# Changes to a minibinder against a DUF1492 domain-containing protein

Target, a DUF1492 domain-containing protein: MTTKEYLGQISRLNRMINNKLTEIAQLKDMAASISAPQNGERVQTTPNFDKIGTKYAKIDEMERKIDGMVDELVDKKEKIIQQIDSMEDENTYNILFARYIEKKTFEVIATEMKYSWRQVVRLHGTALKQFEKKYGEVYLNQ

Starting minibinder: MDEDDRRRSRRRRRRKRRRRELEAIQEKLDKTISALLMFPRRSRGSGSTIDSARRLYRAYIRRYIRSIR

Predicted starting complex, target first:
């Protein structure tokens, strides 16, 4: 994977977790709708417990998948924070941390570092090259 | 607007609210975990800090899921 993809794993894992949580919310909404009384022509003589039970079992399975994603996210975040913290160039450290850990836009980073947006984009390119030189062996062949 | 339209409108508003709440919670949690991992106040090494971060994240996830009724 590229350097940008490696550093972007934290955001990717966060998005995957959010997507799974959204799916769980949707399944819970469907399960609540199935168990609610219905104002229909048909009289329901038995509850839809099999469908409700199946959806709650799926939710439990998805929770366990989220646990695995959380473990990976925390492990990757800890590793990447240590790698960024090891960068000797102050601009490299500040830009990579703000971009990939704090998830700030280049506009916000420029304001905080008191650089132009164009300077931040250039320094970010330099920071990626420095990071790759130091840590590229960890990920470039993956 | 009939009752079915009102029900669909309420469901759409509920889903949008939950999505915004999830994003806000995740942002706060992400900042907290990053701070925990960057500034370990204990001298016991990063292993116990990682486990604390995992437990915190999982607790928030379960609390969020349980809040959905």
């Amino acid at each position: 994977m590229t350097t940008k993809e490696y550093l972007g794993q934290i955001s990717r894992l966060n998005r995957m977790i959010n997507n799974k949580l959204t799916e769980i919310a949707q399944l819970k909404d469907m399960a609540a709708s199935i168990s609610a009384p219905q104002n229909g022509e048909r009289v329901q003589t038995t509850p839809n417990f099999d469908k409700i039970g199946t959806k709650y079992a799926k939710i439990d399975e998805m929770e366990r998948k989220i646990d695995g994603m959380v473990d990976e996210l925390v492990d990757k975040k800890e590793k990447i924070i240590q790698q960024i913290d090891s960068m000797e160039d102050e601009n490299t450290y500040n830009i990579l941390f703000a971009r990939y850990i704090e998830k700030k836009t280049f506009e916000v980073i420029a304001t905080e570092m008191k650089y132009s947006w164009r300077q931040v984009v250039r320094l970010h390119g330099t920071a990626l090259k420095q990071f790759e030189k130091k840590y590229g062996e960890v990920y470039l062949n993956q | 607007m009939d009752e079915d339209d009102r029900r669909r409108s309420r469901r759409r508003r509920r889903r949008k609210r939950r999505r915004r709440e999830l994003e806000a919670i995740q942002e706060k949690l992400d900042k907290t975990i990053s701070a925990l991992l960057m500034f370990p106040r204990r001298s016991r090494g990063s292993g116990s800090t990682i486990d604390s971060a995992r437990r915190l994240y999982r607790a928030y996830i379960r609390r969020y899921i349980r809040s959905i009724r």

All structures and effects on binding were computed, not measured.

## Round 1: L37S+S46N+R58H

L37S+S46N+R58H was predicted to bind far more weakly than the starting design. Binder L37 had rested against target K77, E78 and I81, while binder R58 lay against target D67 and formed a salt bridge with D71. Binder S46 had no stable partner. The variant could not be placed reliably. Losing the leucine's bulk or the arginine's charge may have mattered, but the changes were not separated.

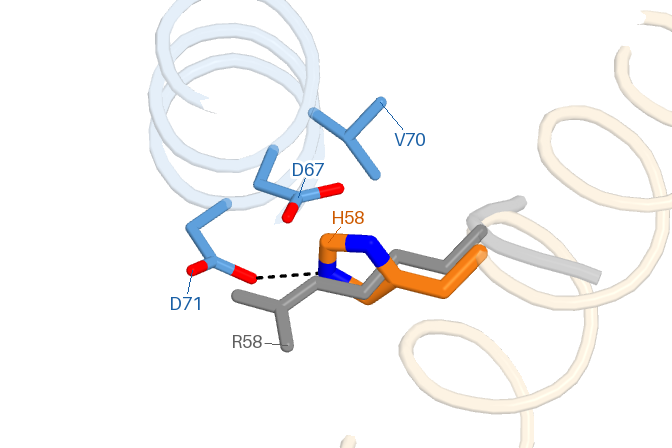
R58H beside target D67, V70 and D71, with the old side chain gray, the new one orange and target residues blue. Dashes in these pictures mark polar contacts in a single prediction; the discussion ignores those that don't recur across predictions.

## Round 2: D30S

With D30S, predicted affinity decreased sharply. D30, on the binder's first helix, had formed salt bridges with target K77 and K103. No dependable binding mode emerged for serine, which may have been too short to reach polar partners there.

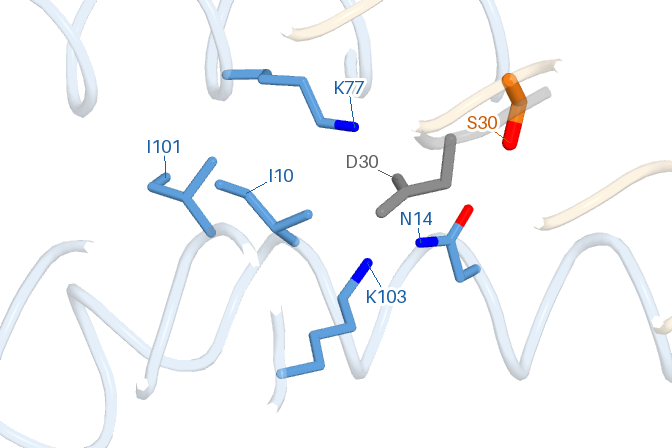
D30S overlaid on the earlier pose, near target N14, K77 and K103.

## Round 3: R58E

R58E came out far behind in the prediction, and its placement was uncertain. On the binder's second helix, it put a negative charge where arginine had met target D67 and D71, probably turning attraction into repulsion.

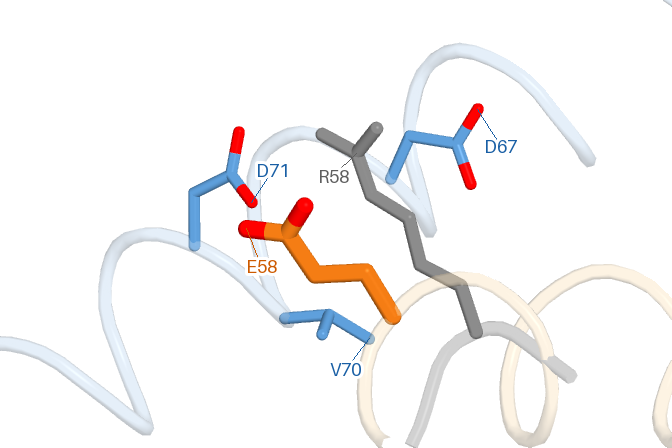
R58E overlaid on the earlier pose, with target D67, V70 and D71.

## Round 4: D30Y

D30Y was predicted to bind much worse than the starting design. It removed the carboxylate that paired with target K77 and K103, and no convincing complex resulted. An aromatic ring was plausibly too bulky for this polar site.

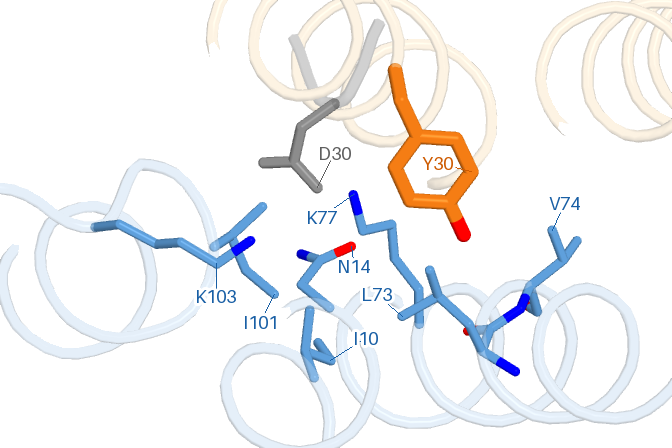
D30Y overlaid on the earlier pose, among target N14, L73, K77 and K103.

## Round 5: D30W

Predicted affinity also decreased steeply with D30W. Tryptophan could not reproduce the aspartate's salt bridges to the target lysines, and its own contacts remained unresolved. As with tyrosine, crowding was a likely cause. The starting design remained the current lead.

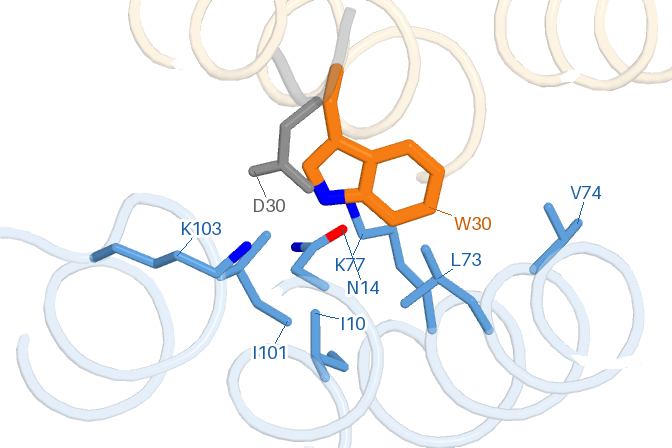
D30W overlaid on the earlier pose, among target N14, L73, K77 and K103.

## Round 6: L22A

L22A was predicted to bind more tightly and became the current lead. Leucine on the first helix had touched target N18 and L21, whereas alanine touched only L21. Nearby, binder R15 gained contact with target Q26, binder R18 met target A25, and binder R19 hydrogen-bonded to target N19, although binder Q26 lost a hydrogen bond to target N14. The smaller side chain may have let this stretch of helix settle closer.

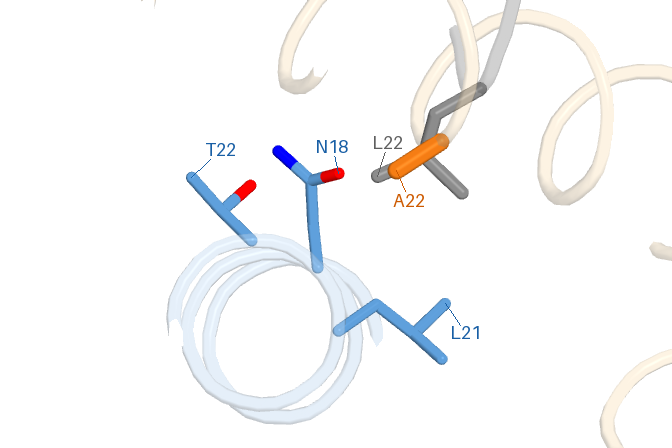
L22A with target N18, L21 and T22.

## Round 7: R15Y+Q26M+R54K

R15Y+Q26M+R54K came out ahead in the prediction, and all three changes were carried forward. Binder Y15 kept the arginine's contact with target Q26 and added T22. Binder M26 gave up a hydrogen bond to the backbone of target N14, but reached L21 as well as I17 and N18. Binder K54, like the arginine before it, lay against target D71 and V74 and paired with D75.

Elsewhere, binder Y57 gained contact with target V74 and a hydrogen bond to K77, and binder I61 met target I66. Broader nonpolar packing was a reasonable explanation, though no single change could be credited.

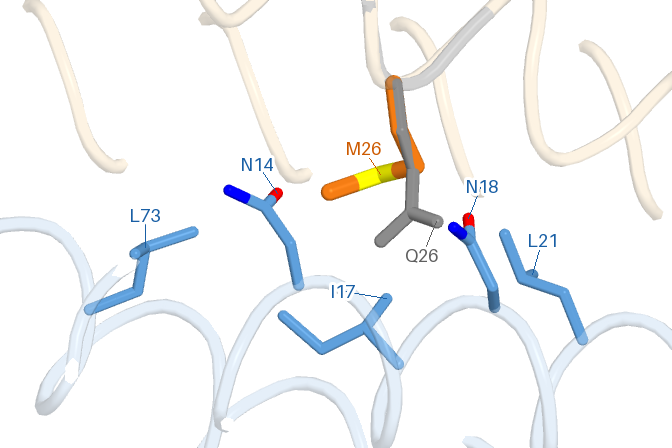
Q26M with target N14, I17, N18 and L21.

## Round 8: I68T

I68T was predicted to bind far more weakly than the current lead. In the binder's terminal loop, isoleucine had covered target A25 and K28, with a backbone hydrogen bond to K28. Threonine kept only the A25 contact, and binder Y57 lost its bond to target K77. The smaller, more polar side chain probably anchored this end poorly.

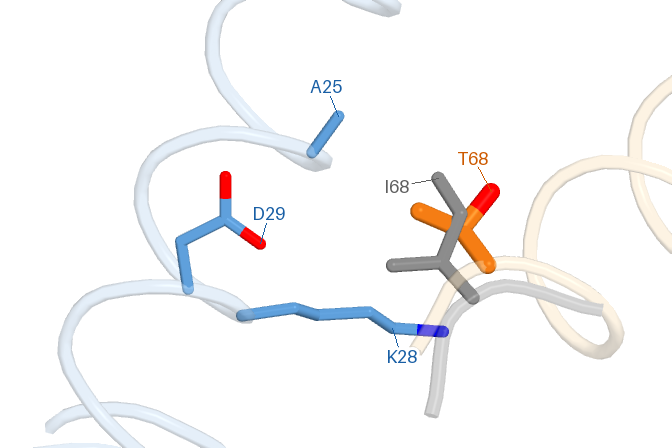
I68T beside target A25, K28 and D29.

## Round 9: R14K+Y57F+I65R

Predicted affinity decreased greatly with R14K+Y57F+I65R. Binder K14 formed a salt bridge with target D29, which arginine had only grazed. Binder F57 held on to target V70 and L73 but lost V74 and the hydrogen bond to K77. Binder R65 paired with target E63 but gave up the isoleucine's packing against L21 and I24.

In addition, binder M26 met target N14, and binder R62 lost its bridge to target D67. Lost hydrophobic contact may have outweighed the new charge pairs, but each change's share was unknown.

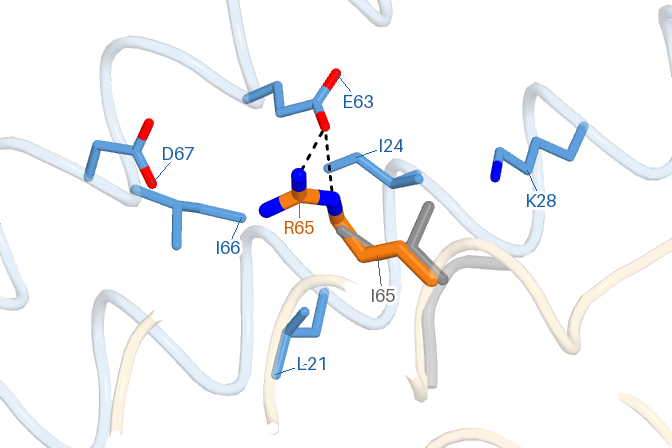
I65R among target L21, I24, K28 and E63.

## Round 10: D30N

D30N left predicted affinity about the same and was not kept. Asparagine traded the salt bridges with target K77 and K103 for a hydrogen bond to target N14. At least in this lead, the negative charge was dispensable, suggesting that a polar group of aspartate's size was enough.

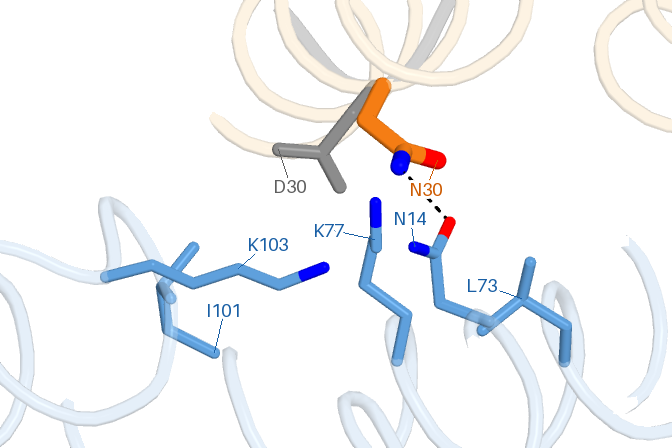
D30N near target N14, K77 and K103.

## Round 11: R19T

The R19T variant was predicted to bind worse. Arginine had reached from the first helix to hydrogen-bond with target N19, while threonine merely brushed target T22. The bond from binder Y57 to target K77 also disappeared. Threonine was probably too short to span the gap.

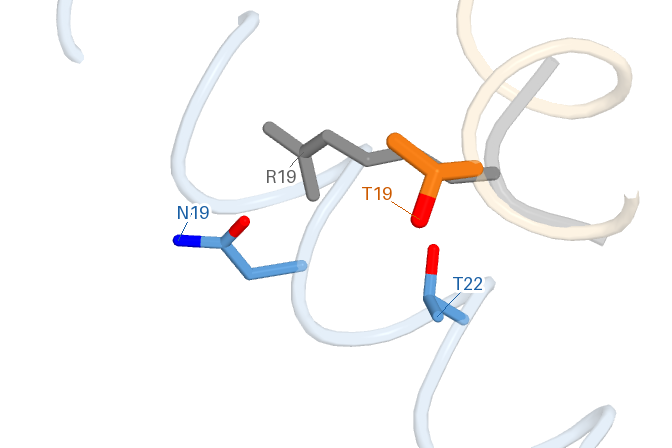
R19T with target N19 and T22.

## Round 12: I65K

I65K came out far behind the current lead in the prediction. Near the end of the second helix, lysine formed a salt bridge with target E63 but lost contact with L21 and I24 and the backbone hydrogen bond to K28. At target D67, binder R62 lost its bridge, and binder R58 swapped packing for a hydrogen bond to the backbone. This echoed round 9 and suggested that a charge pair was a poor substitute for hydrophobic packing here.

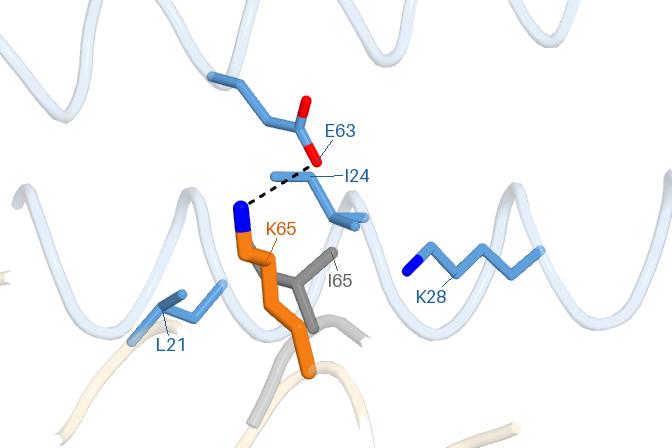
I65K among target L21, I24, K28 and E63.

## Round 13: I50F+I61Q+R62E

I50F+I61Q+R62E was predicted to bind much more weakly. Along the second helix, binder I50 had touched target E78, binder I61 had nestled against target L21 and I66, and binder R62 had paired with target D67. The variant had no trustworthy docked arrangement. Extra bulk at 50, polarity in a hydrophobic patch at 61 and charge repulsion at 62 could each have contributed.

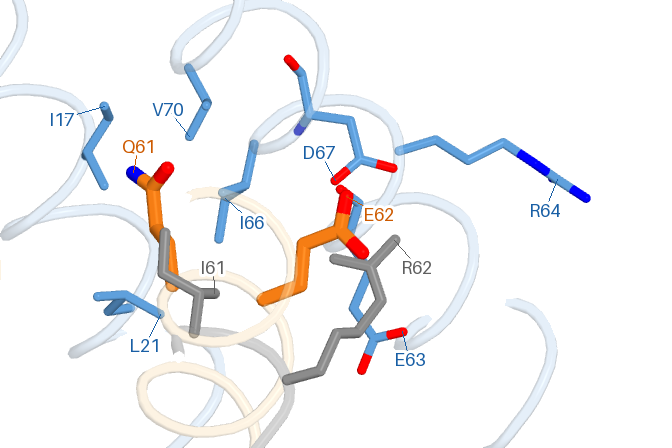
R62E and I61Q overlaid on the earlier pose, near target L21, E63, I66 and D67.

## Round 14: I68M

With I68M, predicted affinity decreased. Methionine retained target A25 and K28 and added I24, but the backbone hydrogen bond to K28 was gone. Binder M38 and R58 gained contacts with target I81 and V70, respectively, while binder Y57 lost its bond to target K77. Taken with I68T, this suggested that both hydrophobicity and isoleucine's shape helped seat the loop.

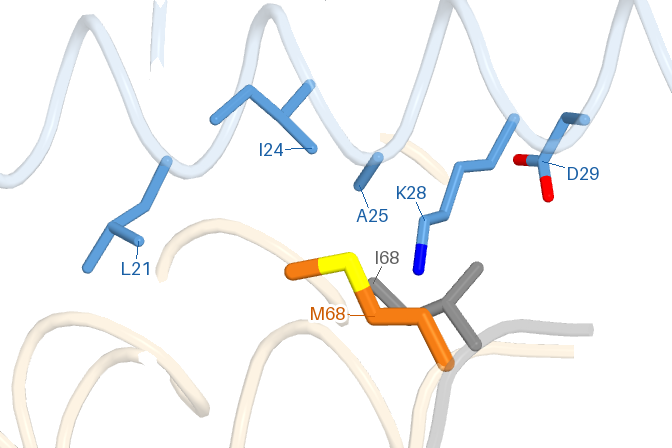
I68M beside target I24, A25 and K28.

## Round 15: D30Q

D30Q was predicted to bind worse than the current lead. Glutamine replaced the salt bridges with hydrogen bonds to target N14 and K77. Binder M26 also met target N14, and binder Y57 lost its bond to target K77. Since asparagine had been tolerated, the extra length was a likelier problem than the missing charge.

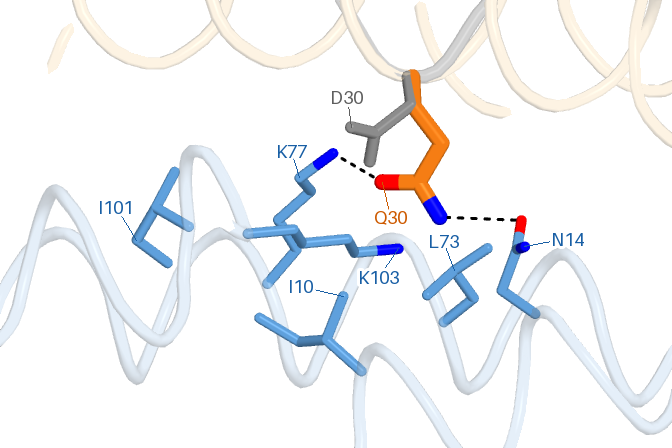
D30Q near target N14, K77 and K103.

## Round 16: R41L

R41L came out roughly level in the prediction and was not adopted. Neither side chain made lasting contact with the target from this loop between the binder's helices, which fitted the lack of effect.

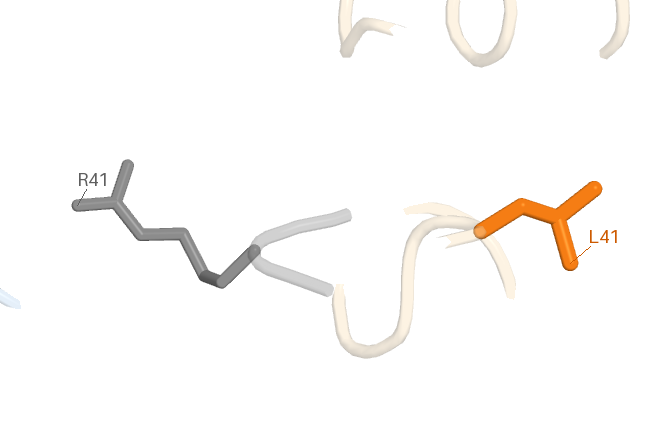
R41L with the old binder overlaid on the new pose and no target residue near enough to draw.

## Round 17: R18K

R18K was predicted to bind more weakly. On the first helix, lysine preserved both the contact with target A25 and the salt bridge to D29. Farther away, binder R58 gained target V70, and binder Y57 lost its bond to target K77. The contacts did not clearly explain the result.

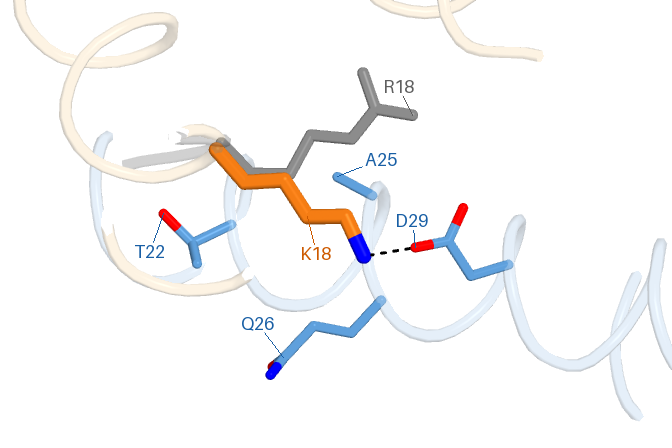
R18K with target T22, A25, Q26 and D29.

## Round 18: Y57M

Predicted affinity increased with Y57M, which joined the current lead. Methionine on the second helix stayed against target V70 and L73, giving up the tyrosine's contact with V74 and its hydrogen bond to K77. Binder R58 gained contact with target V70. A flexible nonpolar chain may have fitted this patch better than a rigid ring. The result also cast doubt on the lost K77 bond as the cause of earlier setbacks.

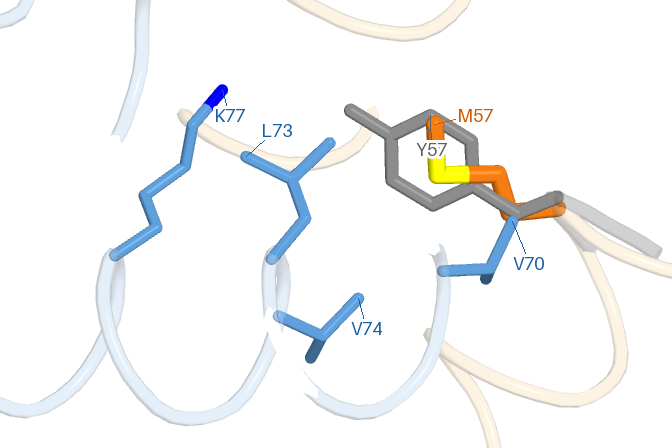
Y57M with target V70, L73, V74 and K77.

## Round 19: I33L

I33L was predicted to bind about as well as the current lead and was not retained. From the first helix, leucine rested on target V74 and K77, which isoleucine had only skimmed. However, binder M57 lost target L73 and binder R62 lost its packing against target E63, so the gains and losses may have cancelled.

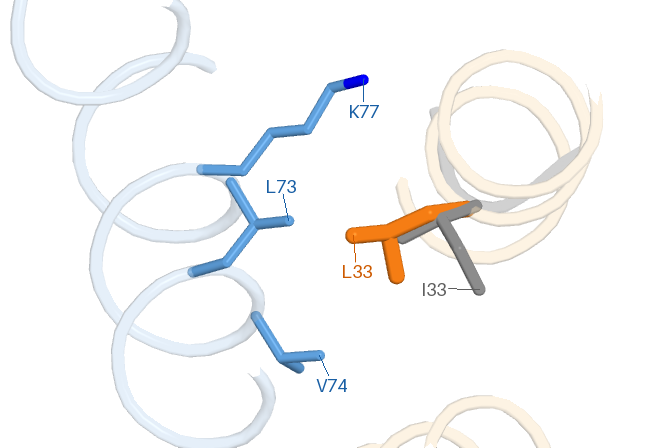
I33L beside target L73, V74 and K77.

## The final design and what the predictions favored

The best design was the round 18 lead, carrying R15Y+L22A+Q26M+R54K+Y57M. It was predicted to bind far more tightly than the start, with a confidently modelled interface.

Final minibinder: MDEDDRRRSRRRRRYKRRRREAEAIMEKLDKTISALLMFPRRSRGSGSTIDSAKRLMRAYIRRYIRSIR

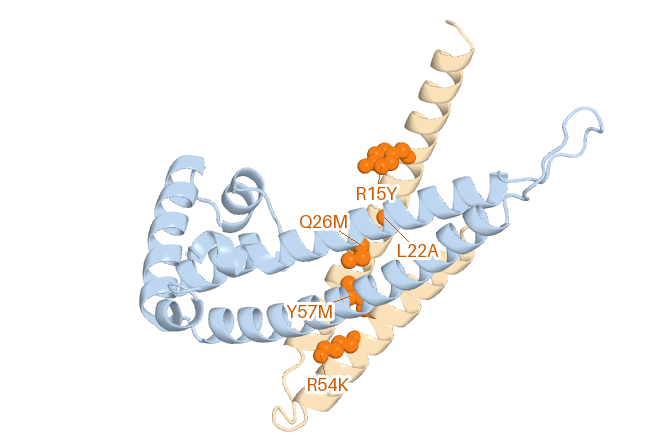
The final complex, with the target pale blue, the binder pale orange and side chains that differ from the start as orange spheres.

The predictions favored nonpolar coverage of the target's hydrophobic surface. Binder M26 covered target I17 and L21, binder L37 and M38 met target I81, binder M57 lay on target V70 and L73, and binder I61 met target I66. Isoleucine was preferred at binder 65, against target L21 and I24, and at binder 68, against target A25 and K28. A small alanine was favored over leucine at binder 22.

Around that core, the favored design matched the target's charges. Binder K54, R58 and R62 faced the acidic run of target D75, D71, D67 and E63. Arginine was preferred at binder 18 and 19, reaching target D29 and N19. Binder 30, near target N14, K77 and K103, suited aspartate or asparagine.

The predictions argued against an acid at binder 58, a positive charge at 65, threonine or methionine at 68, and serine, glutamine or a large aromatic residue at 30.